Side-chain swaps in an antibody Fv modelled against an allophanate hydrolase C-terminal domain-containing protein

The starting design was an antibody Fv whose heavy chain (HC) and light chain (LC) sat over a patch of strands, loops and helix on an allophanate hydrolase C-terminal domain-containing protein from Streptomycetaceae. The target sequence may represent a single domain. All structures and binding outcomes here were computed, and none was measured.

Target: MPRIFFNGQAMVGGPFHAKVADALIGPARTAPGYRFFSIDHSGGTDVCPGLLPDPTVDTAIEGELYDISLERLRDDVLPGEPRELELGVITLEDGSACFSMLLARGEAERGVHREITHHGGWRAYLATLGRTA

Starting design: VH: EVQLQESGPSLVKPSQTLSLTCSVTGDSFGSKSWSWIRKFPGNKLEYMGYIAAGSSPDYHPSLKSRISITRDTSKNQHYLQLSSVTTEDTATYYCANRYLQYWGEGTLVTVSA VL: DIVLTQSPATLSVTPGDSVSLSCRASQSILAYLHWYQQKSHESPRLLIKYASVLMSGIPSRFSGSGSGTDFTLSINSVETEDFGMYFCQQLASPPYTFGGGTKLEIK

Modelled complex:
Amino acid sequence: MPRIFFNGQAMVGGPFHAKVADALIGPARTAPGYRFFSIDHSGGTDVCPGLLPDPTVDTAIEGELYDISLERLRDDVLPGEPRELELGVITLEDGSACFSMLLARGEAERGVHREITHHGGWRAYLATLGRTA
Amino acid sequence: EVQLQESGPSLVKPSQTLSLTCSVTGDSFGSKSWSWIRKFPGNKLEYMGYIAAGSSPDYHPSLKSRISITRDTSKNQHYLQLSSVTTEDTATYYCANRYLQYWGEGTLVTVSA
Amino acid sequence: DIVLTQSPATLSVTPGDSVSLSCRASQSILAYLHWYQQKSHESPRLLIKYASVLMSGIPSRFSGSGSGTDFTLSINSVETEDFGMYFCQQLASPPYTFGGGTKLEIK
């Protein structure tokens, strides 16, 4: 069963969680070497996060790990993802690999996304805004 | 199907180190993190800590000075050491995966002079 | 540490009764709560993951509900095989603490 790391809207308490709730394995964290961004125009009324590999940093990002079939990935996950994100493979803190949505090539260089790495995760960031996931 | 089995001495003297081995067999589908739990007389469960591959273990704060969890991935084993034991450490000890979906059979360890 | 308080401590019922077991967290754990059953001389068995997701192979008479701080495990029409201990566990914040348990016993 393929595994995917979600770090935003699909997590427990998030607006898209119901689509994947049965597939939740549990809380997880990336290995060191990831930066984290907020993207403000996804869906017009919603913000979503973007994960960026960067081997020069030692930061790790909180999220959740899921067992999801390739059919569900194709049908339920990827069609709803914003154009700023692309499917990639990451390393988790335990050294294992899984799918994740990553900030697409060139997006970080555009300078339009808010870096939120120091919050360590989406829920922590939303809490600074007075919001829940 | 993942199977876990605890092994080690059933009797340990006070002030000694309790040492247990967890052997993992079967398919461990992406599971790289292993936990230890104990059940005291009176049905109280305590999460002791876990270890993930390539990272430092995460221990219950009350045990941090006495506990060591280690692993040998080539043998599919992980190990619990608890130093300076007292009779209050008498319990049934279980190993499990990180999310406690798969549990070993448990082994009773009695700490007695 | 997040404290989980289970009630009642003991629940005496006749087979066929429907029951509810309570678990209350000292702070919000969202839905990061597991329910376990442990029968005499057996290891704990995960019944419900993340408050409401029934594990494969667990009878549909078991269900879980709640979020935040208040959680319920329900058993519709208790069977003789259901007697034993029930524990909740939170997975929101280390250490991943357990509740004190509820003993389900025959009346």

Numbering runs sequentially along each chain, and residues without an HC or LC label belong to the target. HC Y99 and LC Y50 lay against the strand from I25 to P27, hydrogen bonding to the backbone of P27 and I25, respectively. LC Y32 contacted V12, P27, E64 and R123 and hydrogen bonded to the last two. Framework residue LC K49 bonded to the backbone of D22 and L24. At the target's acidic loop, HC R98 formed a salt bridge with E93, while HC K32 and HC A53 rested on D94. Each mutant was compared with the parent sequence, meaning the best design up to that point.

Should the binder carry HC G30S + HC Y99N + LC Y32L, its affinity was predicted to fall sharply. The mutant could not be placed reliably on the target. HC G30 in CDR-H1 had only grazed R3, but both tyrosines had combined broad ring contacts with hydrogen bonds. Asparagine is much shorter and leucine has no polar tip, so losing the rings was the likelier cause.

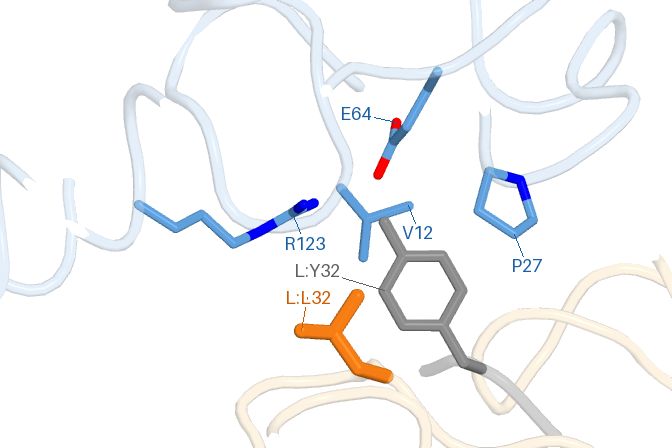
LC Y32L beside V12, P27, E64 and R123, with the old side chain gray, the new one orange and target residues blue. Here and below, any dashes link polar atoms that lie close in one sampled model; the text counts only contacts that most of the models share.

HC A52G + HC R98F probably impaired binding severely, according to the model, which found no dependable arrangement for the complex. HC A52 in CDR-H2 had made only slight contact with D94. Phenylalanine at HC 98 in CDR-H3 could not reproduce the salt bridge to E93, and an uncharged ring presumably suited this acidic loop poorly.

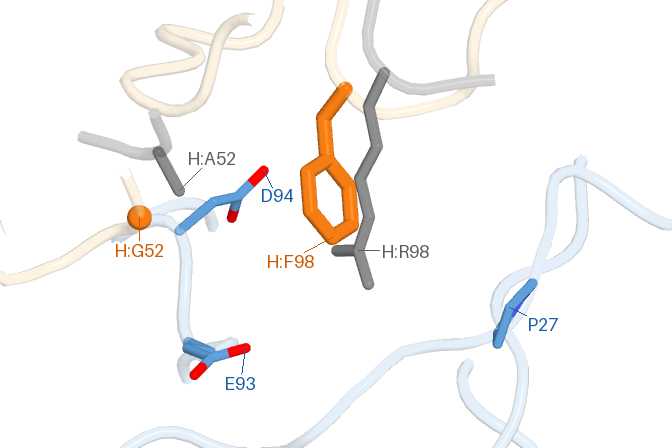
HC R98F and HC A52G with P27, E93 and D94.

With LC Y32H + LC Y50W, computed affinity fell steeply, and the binding position became uncertain. Both sites stayed aromatic, but histidine in CDR-L1 may have been too short to bridge E64 and R123. Tryptophan in CDR-L2 is wider than tyrosine and lacks the hydroxyl that could bond to the I25 backbone.

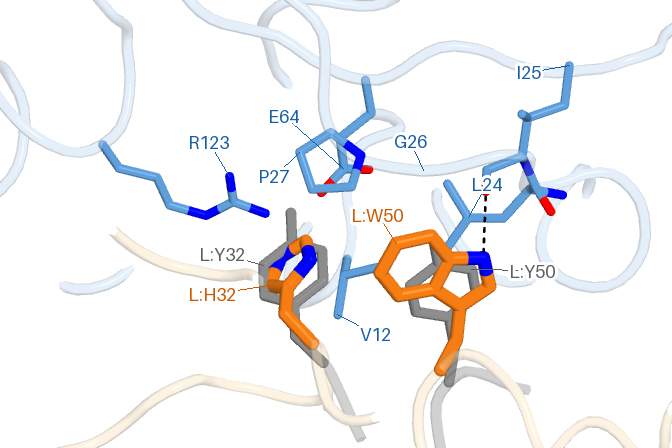
LC Y50W and LC Y32H with V12, L24 to P27, E64 and R123.

HC S33R + HC A53S rendered the binder far less potent at binding in the prediction. HC S33 had brushed D94 and HC A53 had rested against it, whereas the mutant gave no trustworthy complex. Arginine might have seemed a good partner for aspartate, but it may not have fitted a space held by serine. The old contacts did not settle the cause.

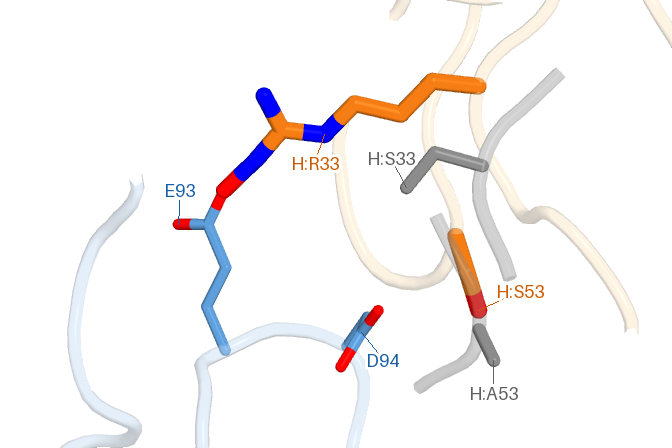
HC A53S and HC S33R beside E93 and D94.

The predicted effect of HC A52R + HC S55G + HC R98L on affinity was detrimental. Leucine at HC 98 lost the salt bridge and made no lasting contact, and glycine at HC 55 gave up a faint touch on E93. The new HC R52 only skimmed E93, so a positive charge placed elsewhere apparently did not replace the original pairing.

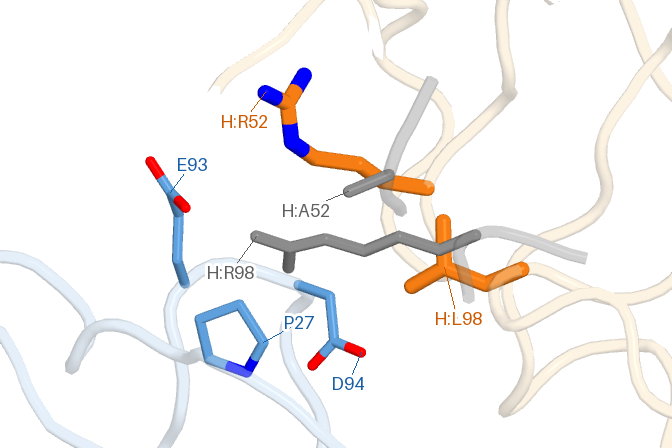
HC A52R and HC R98L with P27, E93 and D94.

For HC S55G + LC A31E, the model expected binding to fall greatly and could not settle on a placement. The original residues had only brushed E93 and V12, respectively. Glutamate in CDR-L1 may have put bulk and charge too near the nonpolar V12, though such light contacts explained little of so large a loss.

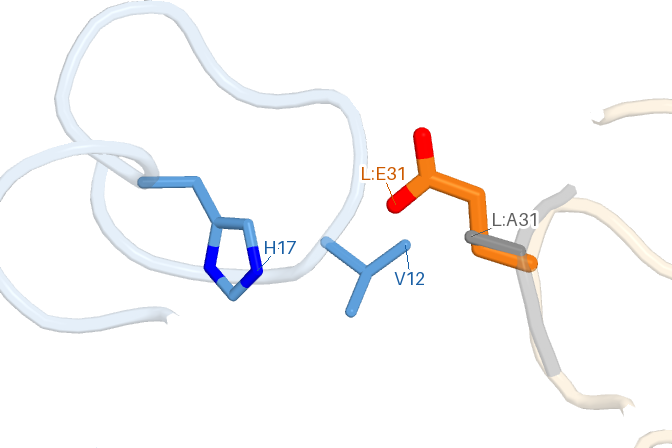
LC A31E beside V12 and H17.

Had the binder carried HC A52I + HC A53L + LC Y32K, its predicted affinity would have dropped heavily. No reliable complex emerged. Two alanines beside D94 became larger hydrophobic residues, which could have crowded the carboxylate. Lysine at LC 32 might pair with E64, but it offered no ring for V12 and P27 and shared the charge of R123.

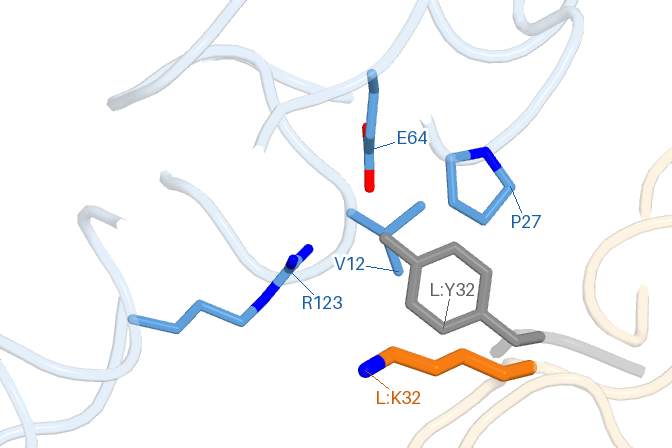
LC Y32K, overlaid on the parent's pose, with V12, P27, E64 and R123.

HC Y99W + LC L30I probably improved binding, as modelled. Tryptophan in CDR-H3 kept the contacts with I25 and G26 and the hydrogen bond to the P27 backbone, while its ring contact shifted from P27 to L65. Isoleucine in CDR-L1 stayed against R123 and also reached V12. Either added hydrophobic contact could have contributed, and both swaps entered the parent sequence.

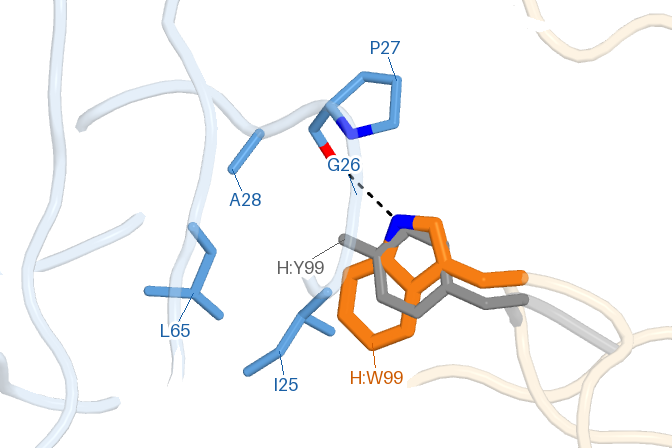
HC Y99W with I25, G26, P27, A28 and L65.

With HC A53N + HC W99I + LC Y32F, predicted affinity fell far below that of the new parent, and the Fv had no well-defined position. Isoleucine lacked the broad ring that had covered I25, G26 and L65, and it had no side-chain donor for the P27 backbone. Phenylalanine lacked the hydroxyl for E64 and R123, while asparagine added bulk against D94. Any of these could have mattered.

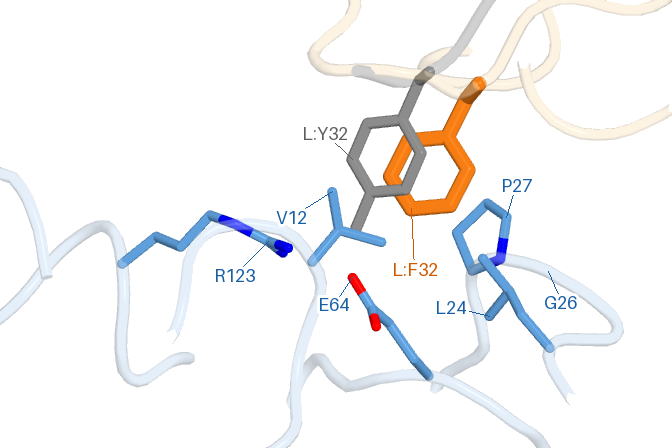
LC Y32F with V12, L24, G26, P27, E64 and R123.

LC Y32W + LC Y50F left the binder much less potent at binding, by computation, and without a credible docking position. Both replacements were large aromatics, yet neither had tyrosine's hydroxyl. This suggested that ring surface alone was not enough where the parent hydrogen bonded to E64, R123 and the I25 backbone, although tryptophan's bulk may also have interfered.

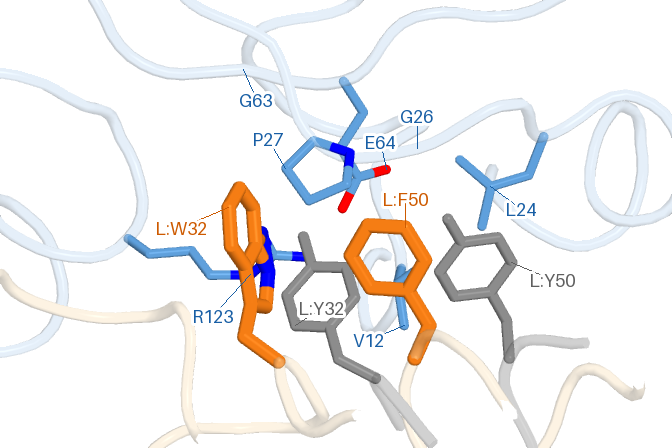
LC Y32W and LC Y50F with V12, L24, G26, P27, G63, E64 and R123.

For HC K32E + HC P57N + LC Y32F, the expected effect on affinity was strongly detrimental. LC F32 still lay against V12, P27, E64 and R123 but made neither hydrogen bond, pointing to a role for the hydroxyl. However, HC E32 in CDR-H1 also loosened the contact with D94 and put an acid beside an acid, so the blame could not be assigned. HC 57 in CDR-H2 had no persistent contact before or after.

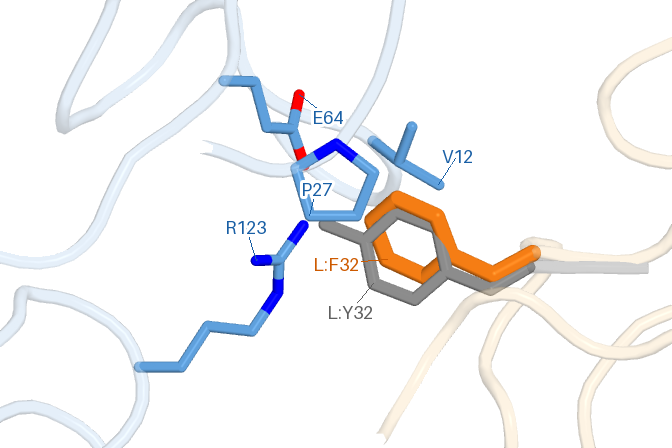
LC Y32F beside V12, P27, E64 and R123.

For HC Q101I + LC Y32A, the model expected a large fall in binding and left the complex unresolved. Alanine removed both the ring and the hydroxyl from LC 32, which plausibly accounted for the loss. HC Q101 in CDR-H3 had merely grazed I25, and the effect of isoleucine there could not be judged separately.

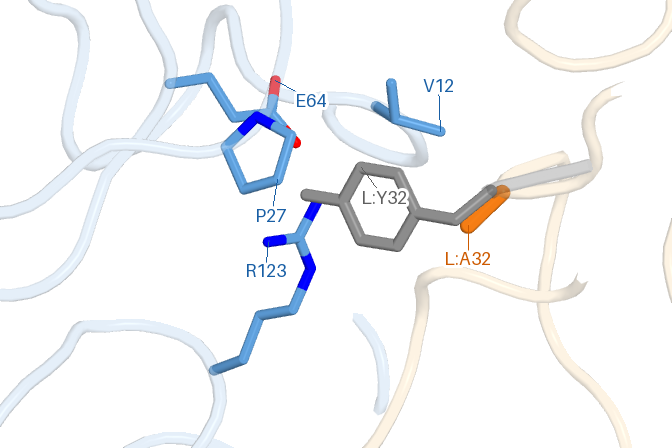
LC Y32A with V12, P27, E64 and R123.

Should the binder carry HC G54N + LC A31G, its affinity was predicted to rise. HC G54 in CDR-H2 had scarcely met E93, whereas asparagine hydrogen bonded to its backbone. A neutral amide can engage an acidic loop this way without adding charge. LC 31 kept its faint contact with V12, so the new bond was the more likely source of the gain. Both swaps were carried forward.

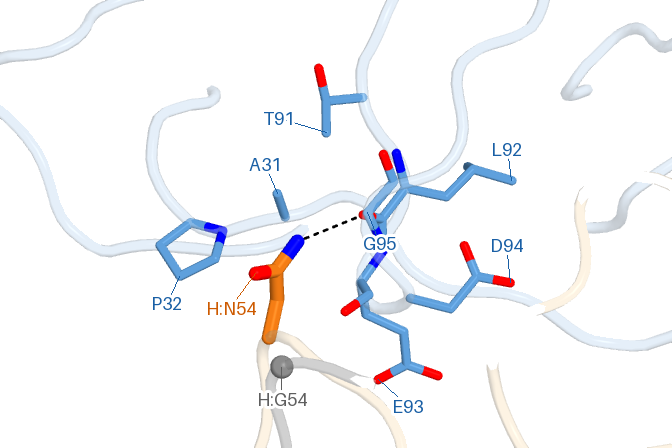
HC G54N with A31, P32 and T91 to G95.

HC G30M + LC Y32R + LC L91F probably impaired binding greatly, and the modelled Fv moved to a different pose. LC R32 lay against P82, away from the tyrosine's partners V12, E64 and R123. HC M30 lost a light contact with R3, and LC F91 in CDR-L3 lost one with P27. The shift was consistent with LC Y32 helping to fix the binder's orientation.

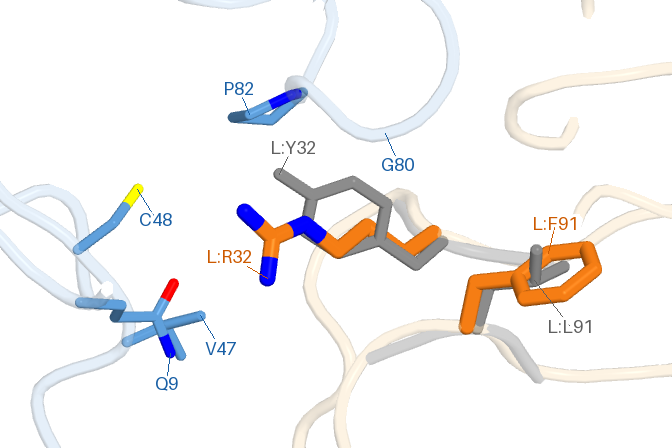
LC Y32R and LC L91F, with the parent binder overlaid on the new pose, near Q9, V47, C48, G80 and P82.

With LC Y32D + LC Y50D, modelled affinity fell drastically, and no convincing complex remained. Short carboxylates could not cover V12 or the stretch from L24 to P27 as the rings had. Aspartate at LC 32 might attract R123 but would repel E64, and at LC 50 it could not donate a side-chain hydrogen bond to the I25 backbone.

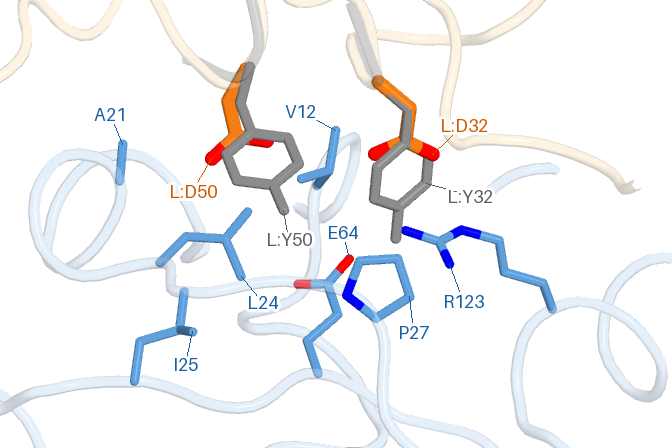
LC Y32D and LC Y50D, overlaid on the parent's pose, with V12, A21, L24, I25, P27, E64 and R123.

HC A52S + HC P57T + HC Q101L rendered the binder more potent at binding in the prediction. Leucine settled against I25, which glutamine had only brushed, giving that hydrophobic side chain a matching partner. HC S52 still touched D94 lightly, and HC T57 made no sustained contact. Leucine offered the clearest explanation, though indirect effects on CDR-H2 remained possible. All three swaps joined the parent sequence.

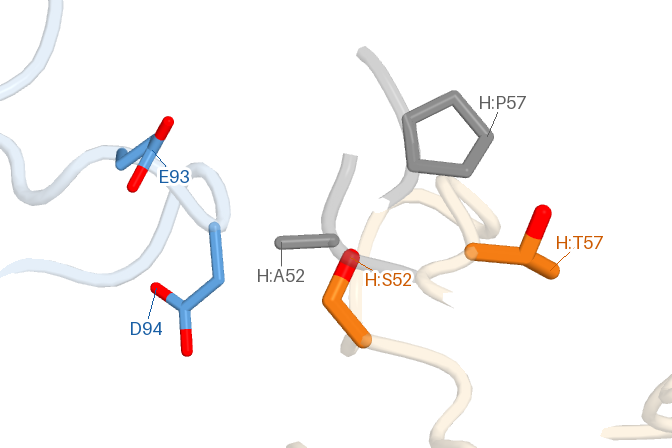
HC A52S and HC P57T with E93 and D94.

The computed effect of HC K32R + LC Y50N on affinity was highly detrimental. In this parent HC K32 sat near the like-charged R3, and arginine kept that proximity while adding a salt bridge to D67. LC N50 touched L24 and bonded to its backbone, but lost the tyrosine's contacts from I25 to P27 and its bond to I25. HC W99 also lost a contact with P27 that it had made in this parent. The weaker hold on the strand apparently outweighed the new salt bridge.

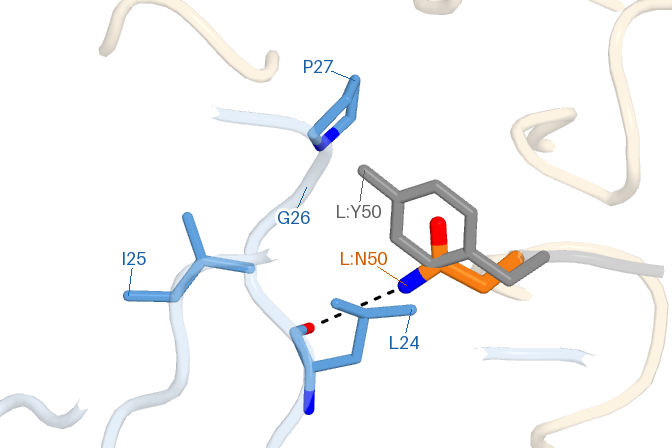
LC Y50N with L24, I25, G26 and P27.

The best design overall carried HC A52S + HC G54N + HC P57T + HC Y99W + HC Q101L + LC L30I + LC A31G. It was predicted to bind far better than the starting design, and its interface was modelled with confidence.

Final design: VH: EVQLQESGPSLVKPSQTLSLTCSVTGDSFGSKSWSWIRKFPGNKLEYMGYISANSSTDYHPSLKSRISITRDTSKNQHYLQLSSVTTEDTATYYCANRWLLYWGEGTLVTVSA VL: DIVLTQSPATLSVTPGDSVSLSCRASQSIIGYLHWYQQKSHESPRLLIKYASVLMSGIPSRFSGSGSGTDFTLSINSVETEDFGMYFCQQLASPPYTFGGGTKLEIK

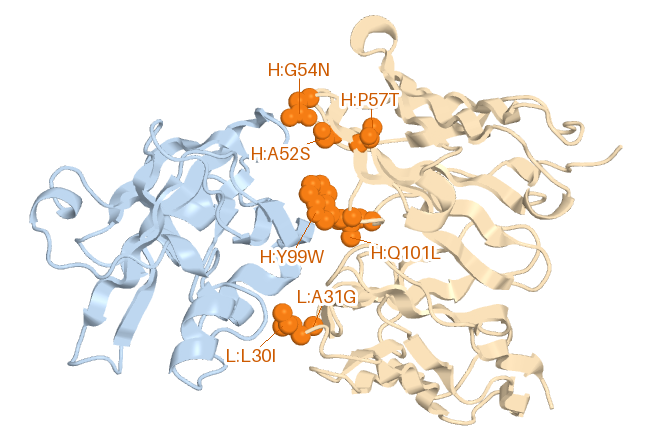
The final complex, with the target pale blue, the binder pale orange and side chains that differ from the start as orange spheres.

Taken together, the predictions favored aromatic side chains that also hydrogen bond. Tryptophan at HC 99 covered I25 to P27 and L65, tyrosine at LC 50 covered L24 to P27, and both bonded to the target backbone. Tyrosine at LC 32 lay on V12 and P27 while bonding to E64 and R123. Around this core, the favored design placed leucine at HC 101 against I25, isoleucine at LC 30 against R123 and valine at LC 53 against A21 and D22, and it kept the backbone bonds of LC K49. At the acidic loop it used small residues at HC 52 and HC 53, with asparagine at HC 54 bonding to the E93 backbone.

The predictions disfavored every mutant that replaced LC Y32 or LC Y50, even with another aromatic, or that removed the ring at HC 99. Mutants with bulky residues at HC 33, HC 52 or HC 53, or with glutamate at HC 32 or LC 31, also fared poorly. So did both that replaced HC R98, although its salt bridge was not among the final design's contacts. Because swaps always came in combination, these preferences remain inferences, best supported for the two LC tyrosines.